Designing an antibody Fv against a YjbQ family protein

A tyrosine on a helix, with lysines nearby, is the landmark of this site on a YjbQ family protein from Spirochaetota. Every structure and every effect on binding described here was computed, and none was measured.

Target sequence: MTKISINTLKNENIIDITDKVNEEIAKNKMTEGEIFLYLPHTTCALVVTEKTDSAYKYDFLKASKEMVKNYAFKHVGGNGEAHFKAAVFGTSRNLIVSNGKLLLGEWQGIFLVEFDGPRNREIMIKFRA

Starting Fv: VH: DVQLKQSGPGLVQPSQSLSITCTVSGFSLTSDSVHWVRQSPGKGLEWLGVILGNGNTAYNAAFISRLTISKDNSKSQVFFKMNSLQANDTGIYYCGREYSVDPMSYWGQGTSVTVSS VL: DIQMTQTTSSLSASLGDRVTISCRASQDIDDELNWYQQKPDGTVKLLIYYAHLLQSGVPSRFSGSGSGTDYSLTISNLEQEDIATYFCQQDYNSRNTFGGGTKLEIK

Numbering runs sequentially along each chain. Binder residues carry VH or VL, and unprefixed residues belong to the target. At the start, that tyrosine, Y58, lay against VH V101, VL Y49 and VL Y50. VH D102 formed a salt bridge with K62 and VL E32 with K10, while CDR-L3 ran along L9 and K10.

With VH Y99→H and VH V101→I in CDR-H3, predicted binding held steady. Histidine stayed against K65 but lost the hydrogen bond to E66, while isoleucine kept Y58 and L61 and traded E12 for N13 and K57. Neither change was kept.

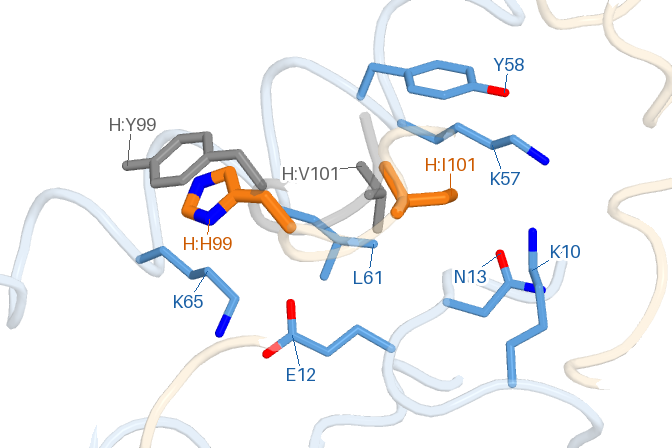
VH V101→I and VH Y99→H near Y58, L61 and K65, with old side chains gray, new ones orange and target residues blue. These views use one predicted model apiece and draw its polar contacts as dashes; the discussion ignores those that don't recur across predictions.

With VH N54→I and VH D102→W introduced, predicted affinity fell sharply. The asparagine had only grazed G78, whereas the aspartate had paired with K62. The variant could not be placed reliably and was dropped. Losing the charge pair is a plausible but unproven cause.

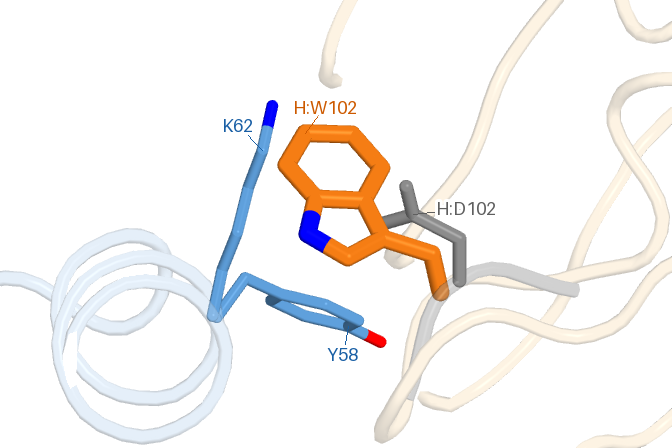
VH D102→W beside Y58 and K62.

The effect of VH V101→L and VL Y50→T was a large drop in modelled binding relative to the running best. Both original residues had rested on Y58, and no dependable pose emerged without them. A longer aliphatic chain and a missing aromatic ring may have spoiled that fit.

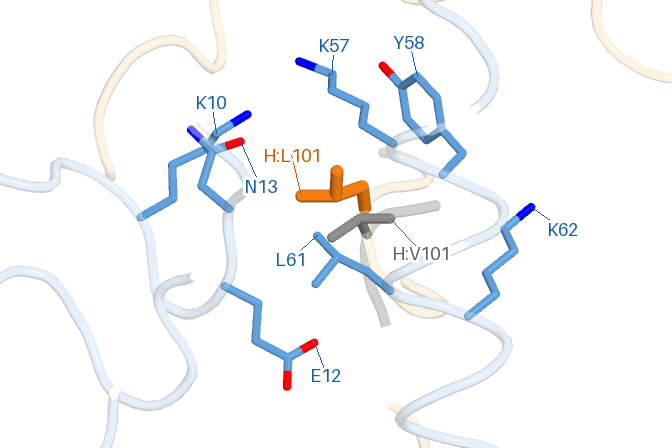
VH V101→L among E12, Y58 and L61.

With VH S33→N and VH G53→N, predicted binding improved. Neither position, in CDR-H1 and CDR-H2 respectively, had made a stable contact, and both now hydrogen bonded to N11. Asparagine reaches farther than serine or glycine, and its amide can both donate to and accept from another amide. This variant became the running best.

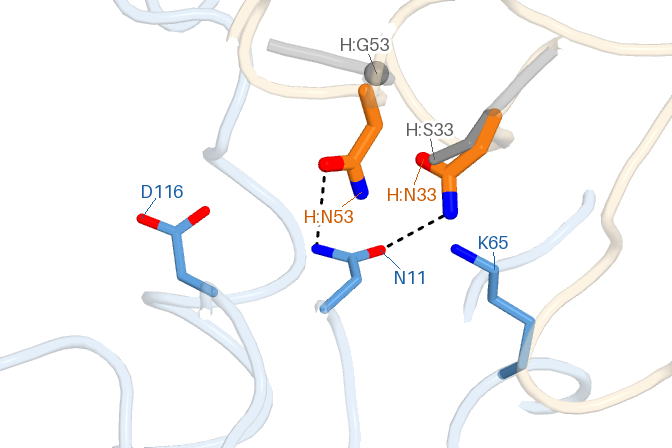
VH G53→N and VH S33→N near N11, K65 and D116, with the old binder laid onto the new pose.

With VL E32→D and VL L53→N introduced, computed affinity was about unchanged. The shorter acid gave up salt bridges to K10 and K57, and asparagine only brushed A55, where leucine had packed. New CDR-H3 contacts with Y58 and K62 may have compensated. The running best stood.

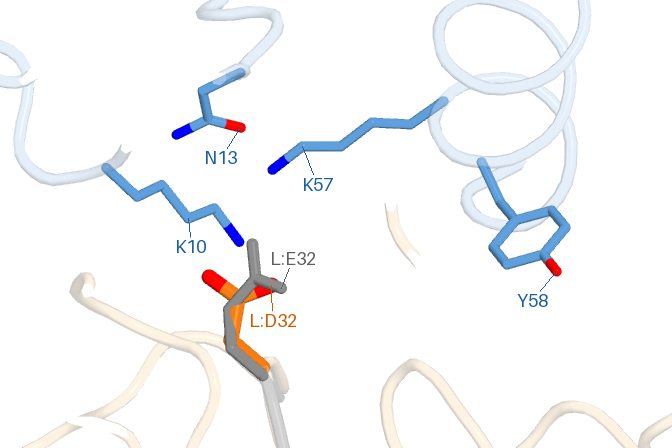
VL E32→D near K10, K57 and Y58.

VH S100→E and VL L53→M greatly reduced predicted binding. The serine had hydrogen bonded to E12 and the backbone of L61, and the leucine had touched A55. No trustworthy pose resulted, but glutamate could have crowded the serine's space and brought like charge toward E12.

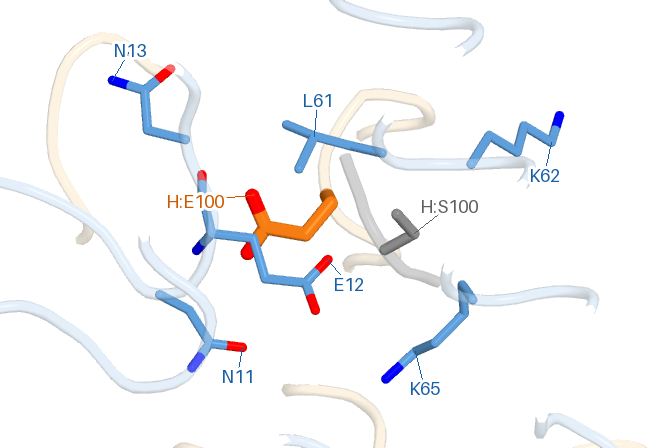
VH S100→E near E12, L61 and K65, with the variant laid onto the earlier design's pose.

With VH N54→H and VH S100→Y, modelled binding weakened. Histidine exchanged a hydrogen bond to D116 for packing on G78 and N79. The new tyrosine lost the serine's bonds to E12 and L61 and bonded to E66, while VH Y99 lost hold of K65 and E66. The bulky ring seemed to displace its neighbour.

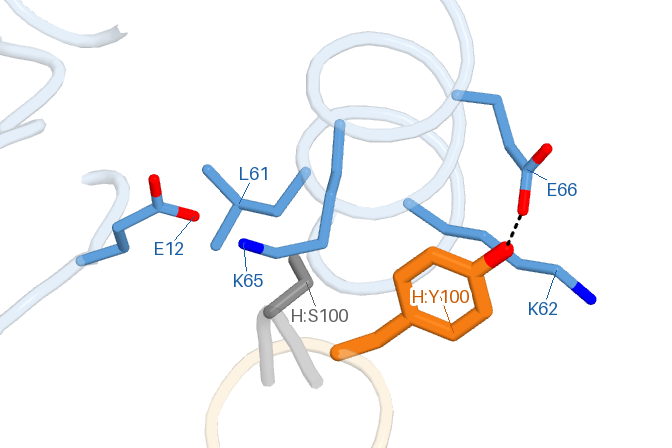
VH S100→Y among E12, K62, K65 and E66.

With VH N33→S and VL E32→D introduced, expected affinity held level. Serine lost the bond to N11. Aspartate swapped the lysine salt bridges for a hydrogen bond to Y58, and VL D91 paired with K10. This suggested that VH N53 mattered more than VH N33, though neither was tested alone. The changes were not carried forward.

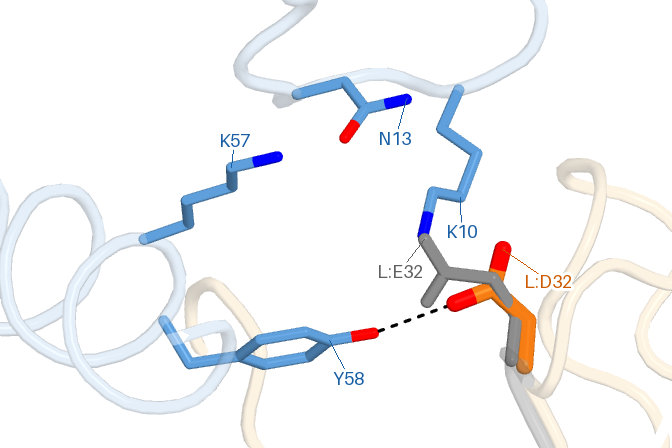
VL E32→D with K10, N13, K57 and Y58.

VH S100→Q and VL D91→F left predicted binding far below the running best. The serine had bonded to E12 and L61, and the aspartate had a backbone hydrogen bond with K10. The variant's placement was uncertain, although crowding at VH 100 would fit every larger residue tried there.

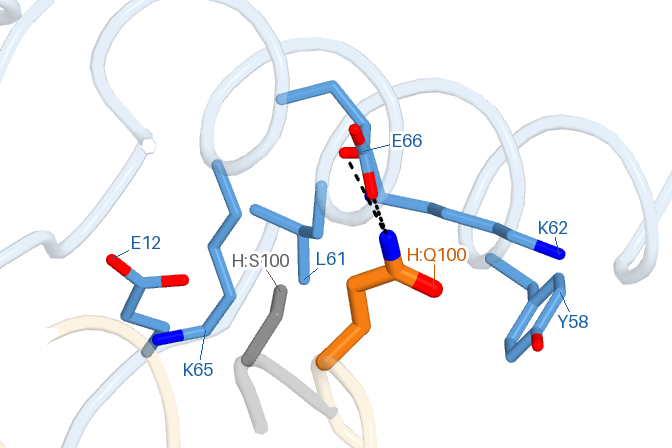
VH S100→Q near E12, L61 and K65.

With VH V101→M and VL Y92→F, computed binding weakened. Methionine still lay on Y58 and L61, and phenylalanine on L9, so the local contacts did not explain the result. Elsewhere, VH D102 stopped packing against K62 and VL E32 lost its salt bridge to K57.

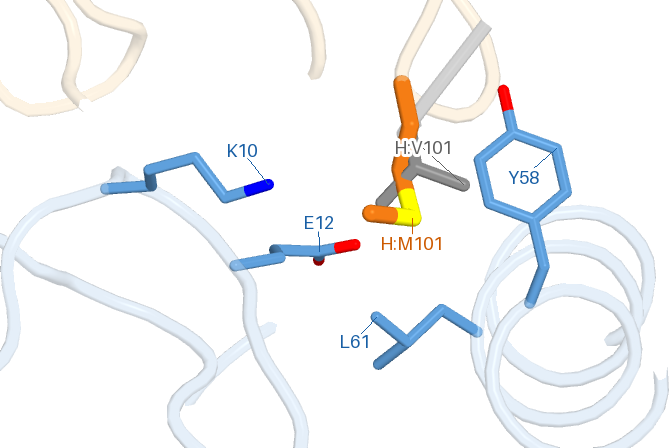
VH V101→M beside Y58 and L61.

With VH L52→H and VH N56→I introduced in CDR-H2, predicted affinity rose. Histidine kept leucine's contact with N11 and added P118. Isoleucine also settled on P118, where asparagine had made no lasting contact, and VH N54 gained contacts with D116. Proline's nonpolar ring probably suited both new side chains. This variant became the running best.

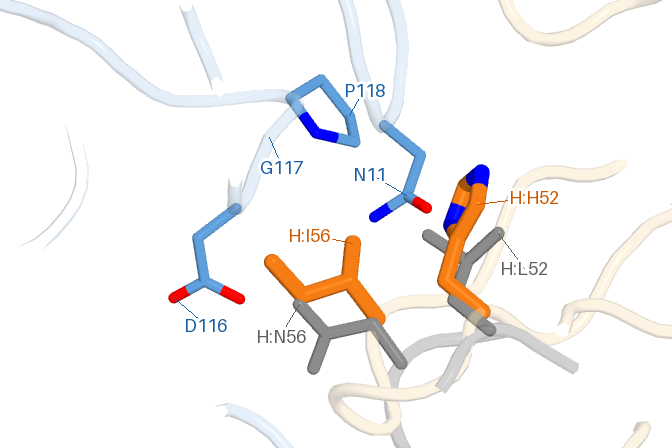
VH L52→H and VH N56→I near N11, D116 and P118.

The effect of VH N53→Y and VL S94→D was reduced binding in the prediction. Tyrosine leaned on E81 instead of bonding to N11, and VH N33 lost its N11 bond too. Aspartate kept the backbone pairing with L9 but lacked serine's side-chain bond to it. Either loss could have contributed.

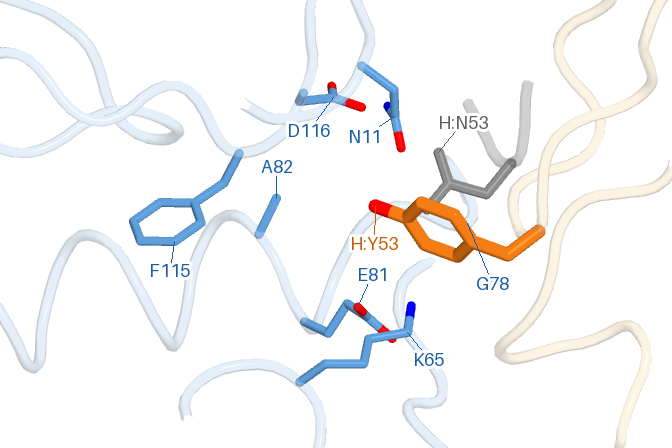
VH N53→Y among N11, E81 and D116.

With VH H52→L and VH N53→D, predicted binding weakened greatly. Leucine touched N11 but not P118, and VH I56 also left the proline. Aspartate still bonded to N11 but sat close to E81 and D116, where repulsion between acids was likely.

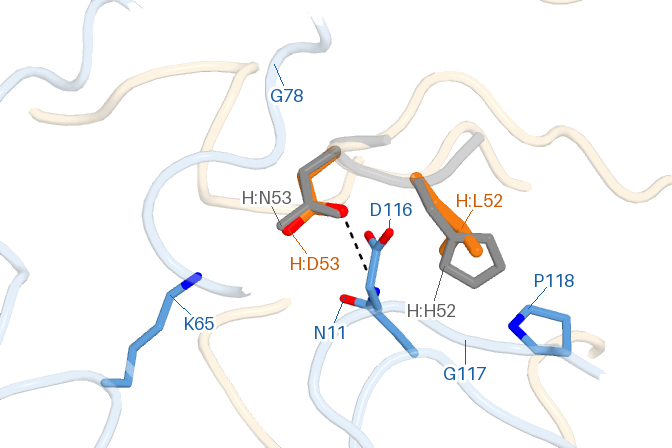
VH N53→D and VH H52→L near N11, D116 and P118.

With VH V101→Y and the framework change VL Y49→I introduced, modelled affinity fell. Both positions still touched Y58, and the new tyrosine added hydrogen bonds to K10 and N13. However, VH D102 no longer packed against K62, as in the methionine variant, suggesting that bulk at VH 101 disturbed its neighbour.

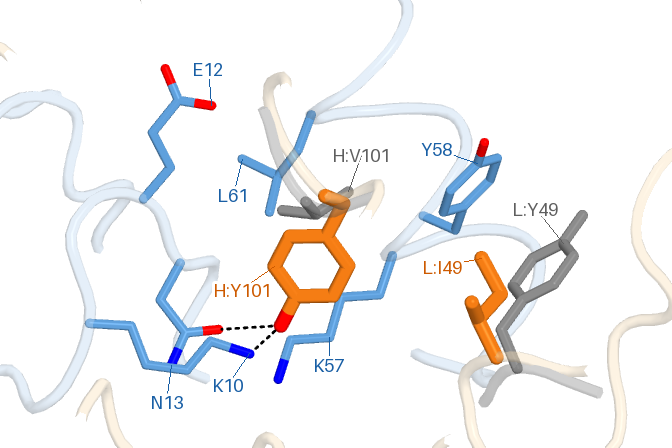
VH V101→Y and VL Y49→I around K10, N13, Y58 and L61.

VH H52→L and VH I56→E sharply reduced expected binding relative to the running best. Leucine only skimmed N11 and P118, glutamate found no stable partner, and VH N54 lost contacts with D116. A charged side chain was probably a poor substitute for isoleucine against the proline, though the histidine was lost at the same time.

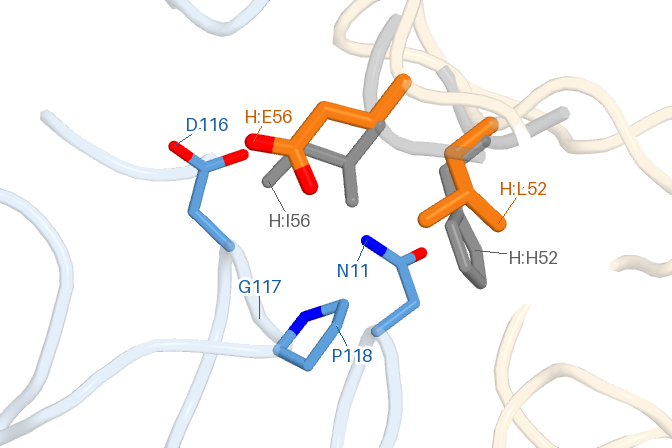
VH H52→L and VH I56→E beside N11, G117 and P118.

With VL D31→H and VL D91→S, predicted binding improved. In CDR-L1, histidine hydrogen bonded to S54, which the shorter aspartate had scarcely reached. In CDR-L3, serine preserved the backbone bond with K10. The new bond may have helped, but the changes were not tested separately. This variant became the running best.

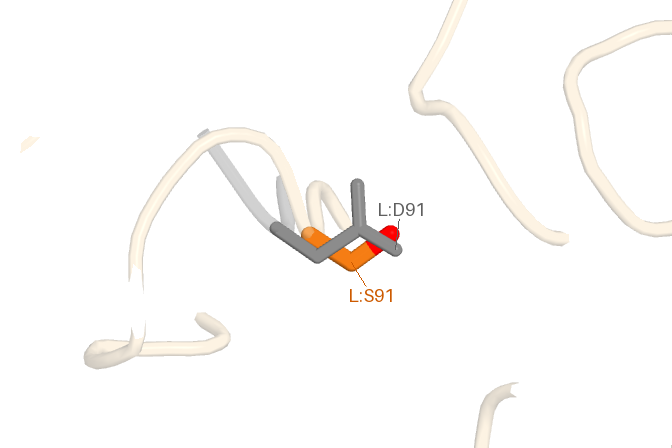
VL D91→S, with no target residue close enough to be drawn.

That variant was the best overall, with a confidently modelled interface and far better predicted binding than the start. It carried VH S33→N, VH L52→H, VH G53→N, VH N56→I, VL D31→H and VL D91→S.

Final Fv: VH: DVQLKQSGPGLVQPSQSLSITCTVSGFSLTSDNVHWVRQSPGKGLEWLGVIHNNGITAYNAAFISRLTISKDNSKSQVFFKMNSLQANDTGIYYCGREYSVDPMSYWGQGTSVTVSS VL: DIQMTQTTSSLSASLGDRVTISCRASQDIDHELNWYQQKPDGTVKLLIYYAHLLQSGVPSRFSGSGSGTDYSLTISNLEQEDIATYFCQQSYNSRNTFGGGTKLEIK

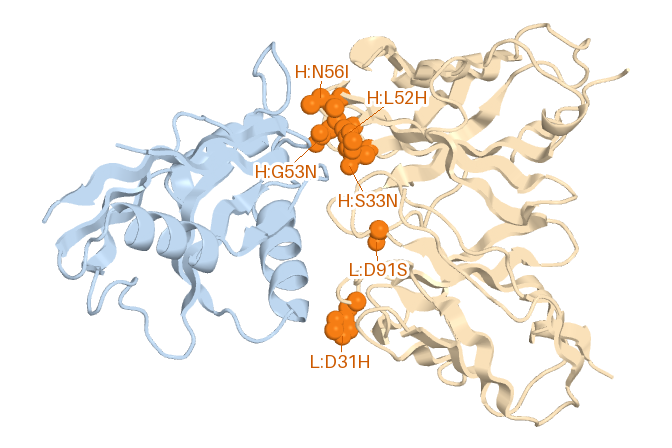
The whole final complex, with the target pale blue, the binder pale orange and side chains that differ from the start as orange spheres.

The predictions favored a binder that surrounded Y58 with aromatics at VL 49 and VL 50 and a compact, branched residue at VH 101. Along the same helix, they favored a small hydrogen-bonding serine at VH 100 and an acid at VH 102 facing K62. On the loops, they favored neutral amides toward N11, especially at VH 53, asparagine at VH 54 for D116, and histidine at VH 52 with isoleucine at VH 56 over P118. The preferred light chain offered histidine at VL 31 to S54 and serines at VL 91 and VL 94 to K10 and L9, while VL 32 tolerated either acid.

Because changes came in pairs, the cautions are inferences. The predictions argued against larger residues at VH 100, long or bulky ones at VH 101, an acid or a large ring at VH 53, an acid at VH 56, and giving up the salt bridge to K62.